The target was a bacterial protein containing a PIN domain, a compact fold often found in ribonucleases. The site combined helical surface with neighbouring loops, and the binder was a nanobody of 126 residues.

Target sequence: MKFLLDTHILLWWLGNDNRLTSNERAVITNPEHLIFVSAASIWEMSIKKSLGKLSTPDNLLIVLKENNFQVLGIAAEHGLAIADLPKHHKDPFDRMLIVQAQTEGLILISQDSKFSQYDVPLLVS

Starting nanobody: EVQLVESGGGLVQPGGSLRLSCAASGRTDSIPVMAWYRQAPGKGRELVAGITRGGVTNYADSVKGRFTISRDNAKNTLYLQMNSLRPEDTAVYYCAASTNPLFDQDNLSPGTFKYWGQGTLVTVSS

Computed backbone of the complex, before any changes:
């Protein structure tokens, strides 16, 4: 099965945060699963880090590789698909995650209730 | 471990000011984020303000422009200057601290914080 982490799920995983549920942890640790992290999440994290609002591990890309997470690039098709996405969610980074999950056939892992308003596969928590 | 002790609460008239302090002790050499929460009678705890070790702040909309959070990293002390106090500011105010080296200032919830003080009561009434 193929999963895409939202930015908060990734941050909670990296920080061993108790807000990440046991089911979410079990899915992420399963060696039969492919876990993706979007370049959109990395971009969002980098902006917040430059503002002093977020701390991340040094050498983030190495840490992602060590966790067997694959980085998903943003393709032109993903950018085009944003135009047709309903406006329930206004955050451009979250909107890109929804489009990428739809386009690439990924199951989105998130606790954000707004994602349930979209036709996108979601991990049931 | 980290212990937090609040002080500075009391009774004040509407429009008045108070300054809360929170002294941190124990293993305080790395506290990346501290915050003030408050709990009014019959309600849940709500974020008032948060501050990183680097001085980046976040405020609840209800207190912006009236309250100022600050911290003295050398003294391991958190402050909340409360001006233009209103009756709806009446609550028990709690100091909170996280030792998690990873933080997200825009996503502070009670679950972010492992350490809490006992609280100090602020009453705003005529």
């Amino acid at each position: 099965m193929k999963f895409l982490l939202d930015t908060h799920i990734l941050l909670w995983w990296l920080g061993n945060d108790n807000r990440l549920t046991s089911n979410e942890r079990a899915v992420i640790t399963n060696p039969e699963h492919l876990i993706f992290v979007s370049a959109a999440s990395i971009w969002e994290m980098s902006i917040k880090k430059s503002l002093g609002k977020l701390s991340t591990p040094d050498n983030l890309l190495i840490v992602l590789k060590e966790n067997n997470f694959q980085v998903l690039g943003i393709a032109a098709e993903h950018g085009l698909a944003i135009a047709d996405l309903p406006k329930h969610h206004k955050d451009p980074f979250d909107r890109m995650l929804i489009v990428q999950a739809q386009t690439e056939g990924l199951i989105l892992i998130s606790q954000d209730s707004k994602f349930s308003q979209y036709d996108v596969p979601l991990l049931v928590s | 471990e980290v212990q937090l002790v609040e002080s500075g609460g009391g009774l004040v008239q509407p429009g008045g000011s108070l300054r809360l302090s929170c002294a941190a002790s124990g293993r305080t050499d790395s506290i990346p984020v501290m915050a003030w929460y408050r709990q009014a009678p019959g309600k849940g705890r709500e974020l008032v303000a948060g501050i990183t070790r680097g001085g980046v702040t976040n405020y609840a909309d209800s207190v912006k422009g009236r309250f100022t959070i600050s911290r003295d990293n050398a003294k391991n002390t958190l402050y909340l200057q409360m001006n233009s106090l209103r009756p709806e500011d009446t609550a028990v105010y709690y100091c909170a601290a996280s030792t998690n080296p990873l933080f997200d200032q825009d996503n502070l919830s009670p679950g972010t914080f492992k350490y809490w003080g006992q609280g100090t009561l602020v009453t705003v009434s005529s």

Every structure and every change in binding described here was computed, and none was measured. Residues are numbered sequentially along each chain, without an antibody numbering scheme.

The starting nanobody met the target mainly through its CDR3 loop, which ran along the target's K53, L54 and S55. The same loop reached the target's L14, G15, T56 and P57, as well as H8, R19 and K48, while CDR2 lay against the target's G52. Each variant made one swap in the best design so far and was compared with it.

The first swap was F103→Q in CDR3. The phenylalanine rested against the target's K53, L54 and S55, and its backbone formed a hydrogen bond with that of S55. In the prediction, F103→Q weakened binding to the target, so phenylalanine stayed. The variant could not be placed reliably, but a flexible, polar glutamine was probably a poor substitute for a broad ring lying along this loop.

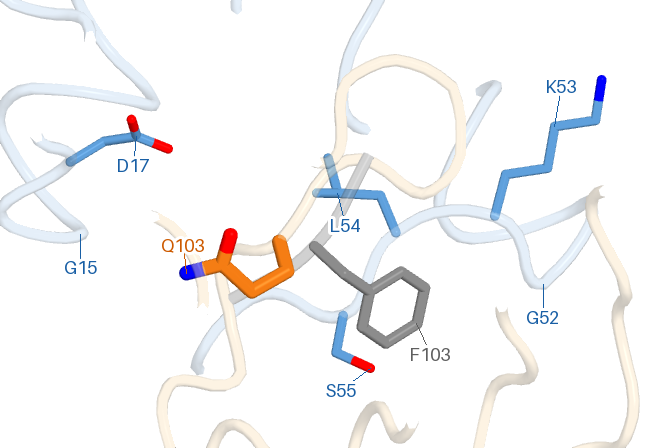
F103→Q near the target's K53, L54 and S55, with the old side chain in gray, the new one in orange and target residues in blue. These views use one predicted model apiece and draw its polar contacts as dashes; the text counts only contacts that most of the models share.

In CDR2, V56→I added a carbon to the valine that sat against the target's G52. Predicted affinity was compromised, and the swap was dropped. There was no trustworthy model of the new contacts. Glycine has no side chain, so the valine was meeting the target's backbone directly, and there may have been little room for more.

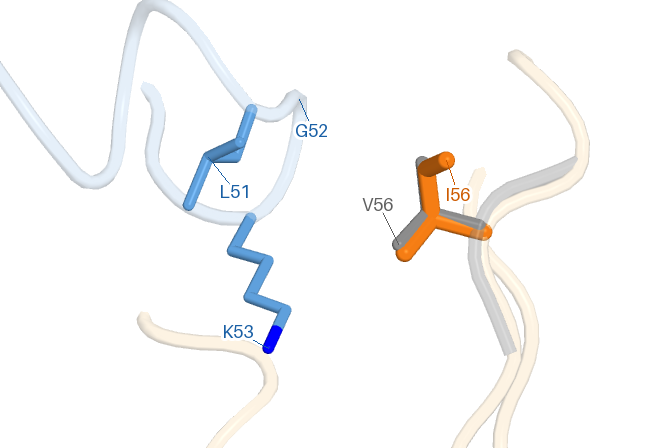
V56→I beside the target's L51, G52 and K53.

D106→P changed a CDR3 aspartate that only grazed the target's K48 and K53. My read of the prediction was a loss in affinity, and the starting design stood. How the variant would sit remained uncertain. Proline removed a negative charge near two lysines and restricted the backbone, and either could have mattered.

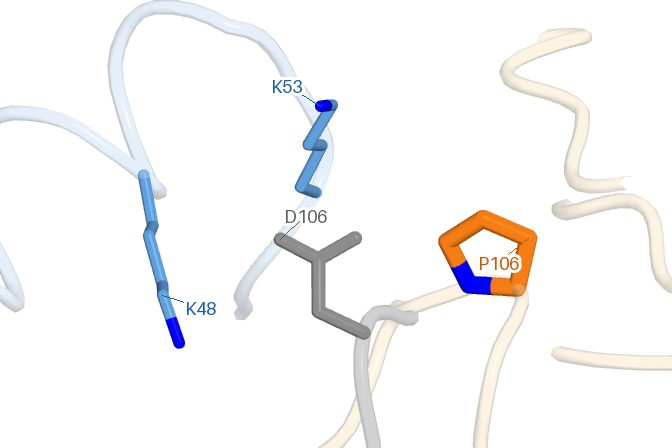
D106→P laid onto the earlier design's pose, with the target's K48 and K53.

N100→Q lengthened a CDR3 side chain that hydrogen-bonded to the backbone of the target's G15. Computed affinity fell relative to the best design so far, so asparagine was retained. The model gave no dependable arrangement to inspect. Since both residues end in an amide, a reasonable guess is that the extra carbon spoiled the reach to G15.

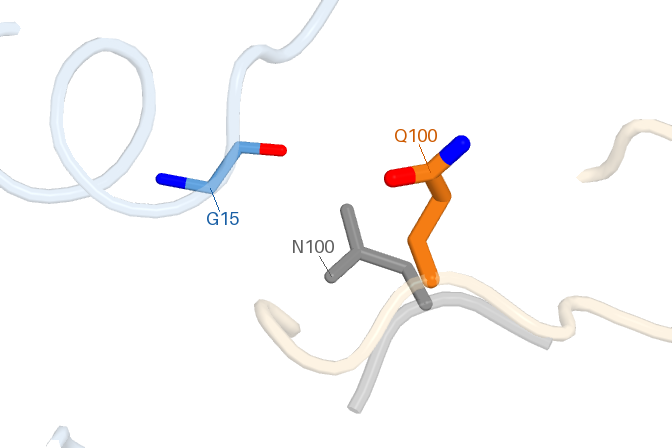
N100→Q overlaid on the earlier design's pose, next to the target's G15.

F103→W put tryptophan in place of the phenylalanine lying along the target's K53, L54 and S55. This swap was predicted to strengthen binding, and the variant became the best design so far. Tryptophan kept those contacts and the backbone hydrogen bond to S55, and it also reached the target's G52. Its larger ring system probably covered more of the loop, which would fit the earlier loss with glutamine.

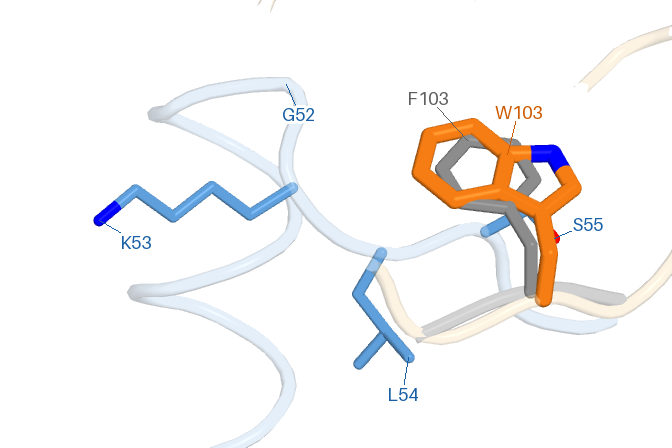
F103→W against the target's G52, K53, L54 and S55.

With W103 in place, T52→N changed a CDR2 threonine that only brushed the target's G52 (the shared number is a coincidence). Predicted affinity improved, and N52 was carried forward. The asparagine made a hydrogen bond to the backbone of G52, while elsewhere the binder's D106 stopped packing against the target's K48. Asparagine carries its polar atoms farther out than threonine does, which likely let it bridge the gap to the glycine.

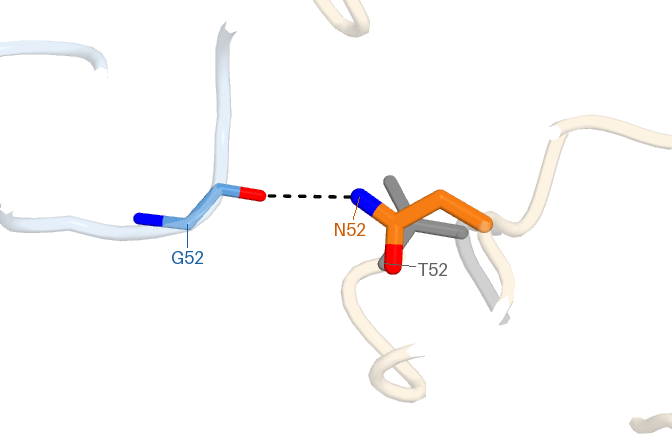
The binder's T52→N swap beside the target's G52.

D106→W replaced the CDR3 aspartate, which in the updated design formed a salt bridge with the target's K53. The prediction pointed to a large loss in affinity, so D106 remained. No convincing bound arrangement emerged. Proline and tryptophan have very different shapes but both lack the negative charge, suggesting that the charge was useful here. Tryptophan's bulk may have added to the cost.

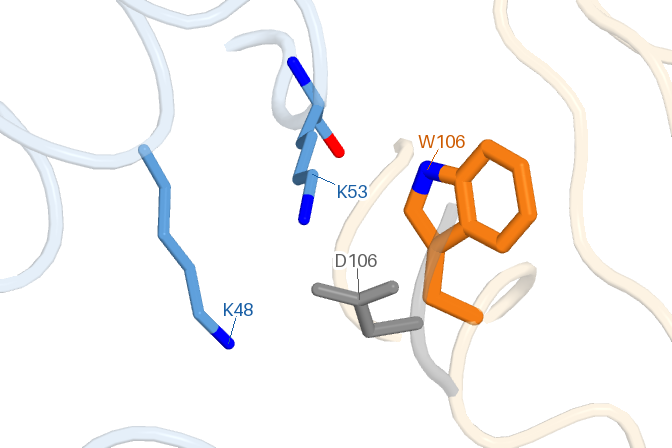
D106→W superimposed on the earlier design's pose, with the target's K48 and K53.

V56→G removed the CDR2 side chain that leaned on the target's G52. Modelled affinity fell steeply, and valine was kept. The variant's placement was unresolved, though glycine would be expected to leave a gap and loosen the loop. Together with the isoleucine result, this suggested a narrow size preference, with valine between too little and too much.

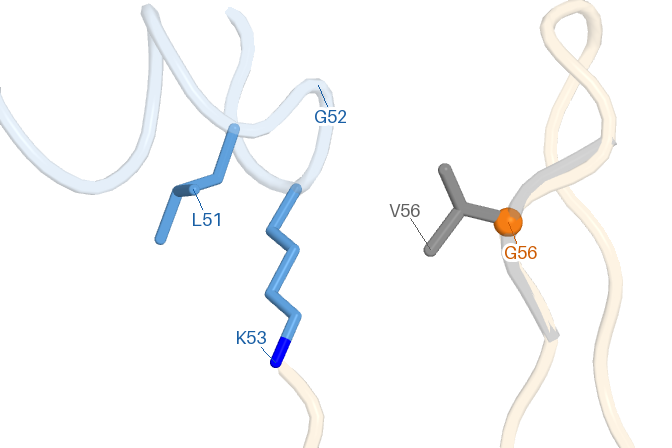
V56→G laid onto the earlier design's pose, near the target's L51, G52 and K53.

L102→P altered a CDR3 leucine nestled among the target's L14, G15, T56 and P57. The swap greatly weakened predicted binding and was set aside. Its new contacts could not be read with confidence. Proline folds back onto its own backbone, so it probably could not span the patch as leucine had, and it may also have distorted the loop directly after the binder's P101.

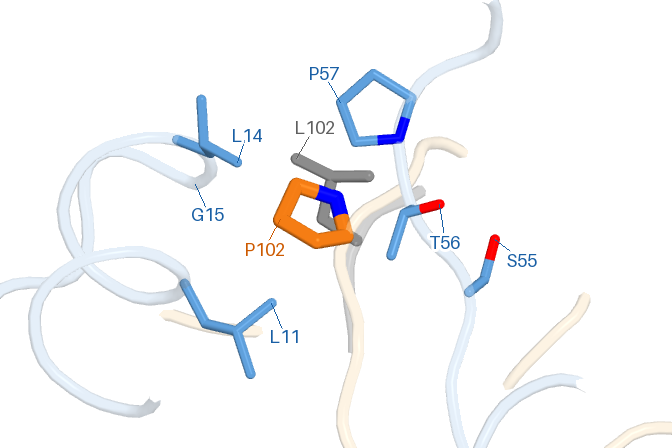
L102→P among the target's L11, L14, G15, S55, T56 and P57.

W103→Y exchanged one aromatic residue for another in CDR3. The tryptophan covered the target's G52 through S55 and shared a backbone hydrogen bond with S55. Computed affinity suffered, so tryptophan stayed. Tyrosine preserved the hydrogen bond and the packing against K53, L54 and S55, but it did not reach G52. Its contacts matched those of the original phenylalanine, supporting the idea that a single ring offered less useful surface here than tryptophan's fused pair.

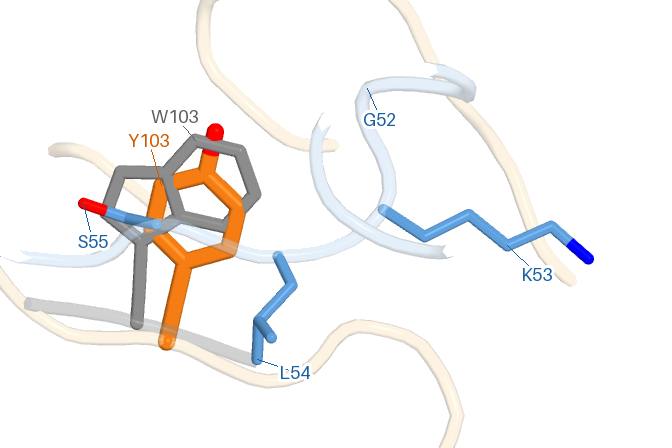
W103→Y along the target's G52, K53, L54 and S55.

P101→L replaced a CDR3 proline whose backbone hydrogen-bonded to the target's S55. My read of the computed result was a large loss in affinity, and proline was retained. Leucine made the same hydrogen bond, so the contacts did not explain the drop. One possibility is that proline's rigidity held the neighbouring residues in a shape ready to meet the target.

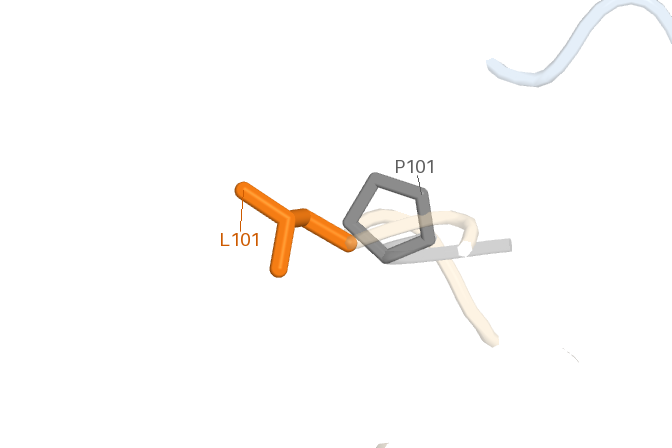
P101→L in the binder, with no target residue close enough to be drawn.

N107→H changed a CDR3 asparagine that hydrogen-bonded to the target's H8 and R19 and also engaged R19 through its backbone. Predicted affinity dropped far below that of the best design so far, which kept N107. The model did not settle on a reliable complex. Histidine can form hydrogen bonds too, but its larger ring probably could not reproduce the amide's geometry between these partners.

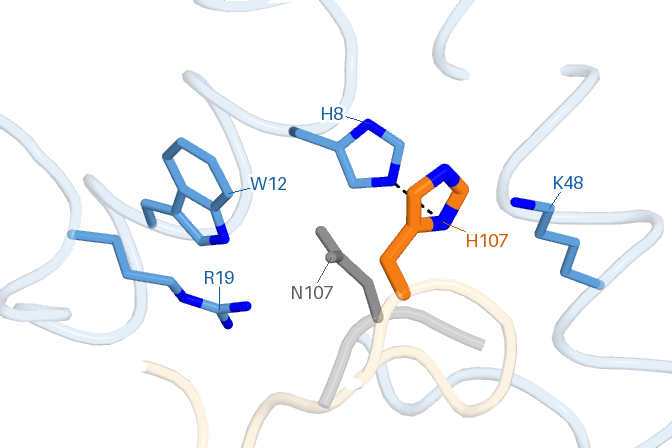
N107→H with the target's H8, W12, R19 and K48.

D104→P replaced a CDR3 aspartate that formed a salt bridge with the target's K48 and lay against L54. The swap was predicted to weaken binding sharply and was not kept. With no secure placement, the reason is an inference: proline could not pair with the lysine, and it may have bent the stretch where the binder's W103 and Q105 bonded to the target's backbone.

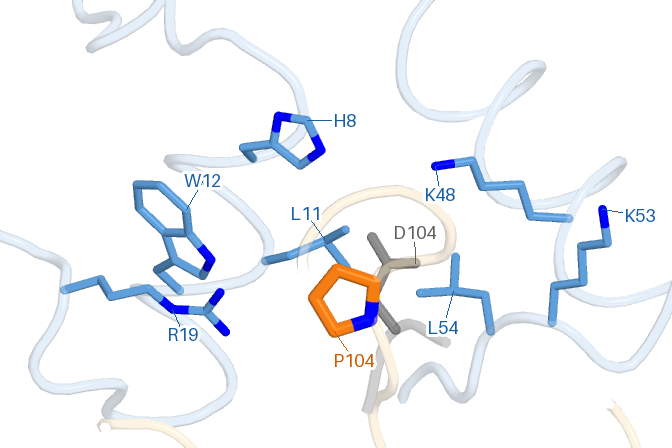
D104→P overlaid on the earlier design's pose, with target residues including H8, K48, K53 and L54.

L108→N put a polar residue in place of a CDR3 leucine that made only glancing contact with the target's R19. Predicted affinity was badly compromised, so leucine stayed. The variant had no well-defined position on the target, and the faint original contact did not account for so large an effect. The leucine may instead have supported the fold of CDR3 itself.

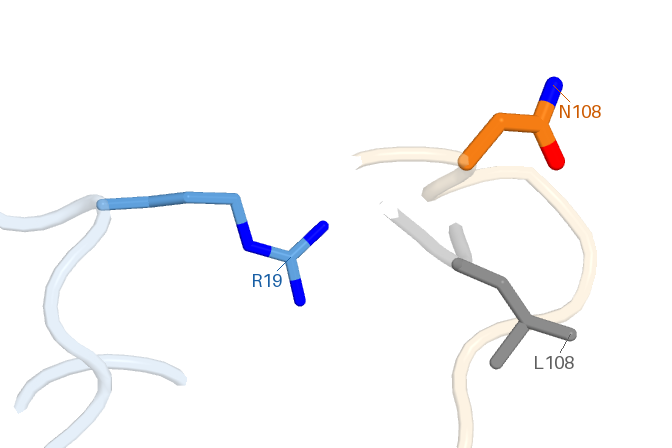
L108→N superimposed on the earlier design's pose, beside the target's R19.

L102→Y put tyrosine where the CDR3 leucine touched the target's L14, G15, T56 and P57. I read the prediction as a gain in affinity, and the swap was kept. Tyrosine held those contacts and extended to the target's L11 and S55. Nearby, the binder's D104 gained a hydrogen bond and packing with the target's H8. The longer aromatic side chain probably filled this partly hydrophobic patch more fully than leucine or proline could, though the new D104 contacts may have contributed too.

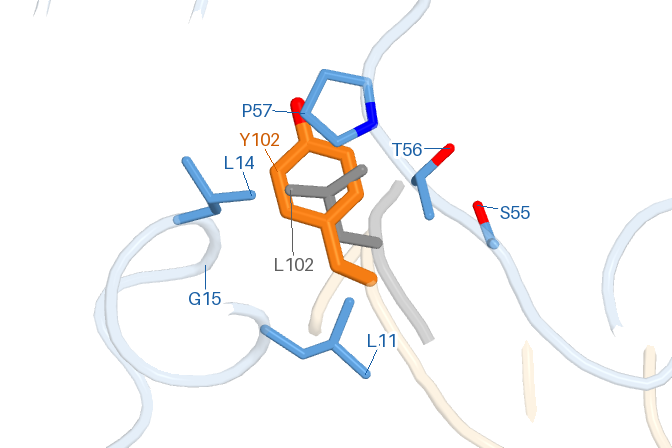
L102→Y among the target's L11, L14, G15, S55, T56 and P57.

The best design overall combined T52→N, L102→Y and F103→W. It ranked far above the starting nanobody in predicted binding, and its modelled interface was moderately confident.

Final nanobody: EVQLVESGGGLVQPGGSLRLSCAASGRTDSIPVMAWYRQAPGKGRELVAGINRGGVTNYADSVKGRFTISRDNAKNTLYLQMNSLRPEDTAVYYCAASTNPYWDQDNLSPGTFKYWGQGTLVTVSS

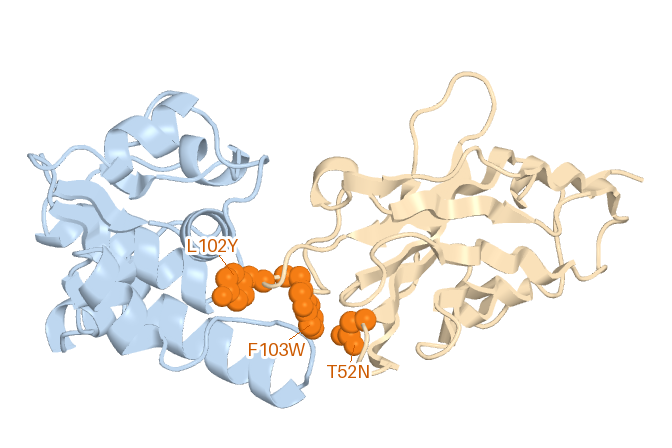
The final complex, with the target in pale blue, the binder in pale orange and the side chains that differ from the start as orange spheres.

Against this target, the predictions favored a CDR3 that paired its backbone with the target's K53 and S55 and carried large aromatic side chains alongside. Tyrosine did best of the residues tried at binder position 102, spanning the helical L11, L14 and G15 and the loop from S55 to P57. At 103, tryptophan outranked phenylalanine and tyrosine, although its contact with the target's G52 was absent from the final model, so that contact may not be the whole explanation.

Around those rings, the predictions favored short polar side chains. In the binder, that meant asparagine at 52 and 100 for the backbones of the target's G52 and G15, asparagine at 107 for H8 and R19, and aspartate at 104 and 106 near K48 and K53. The binder's S109 and T112 also hydrogen-bonded to R19 in the final model, but neither was varied.

The predictions also favored keeping the binder's V56, P101 and L108, modest as their contacts looked. The swaps they argued against were those that put proline at 102, 104 or 106, removed the ring at 103, gave up either aspartate, enlarged the asparagines at 100 or 107, or changed the size of the valine at 56.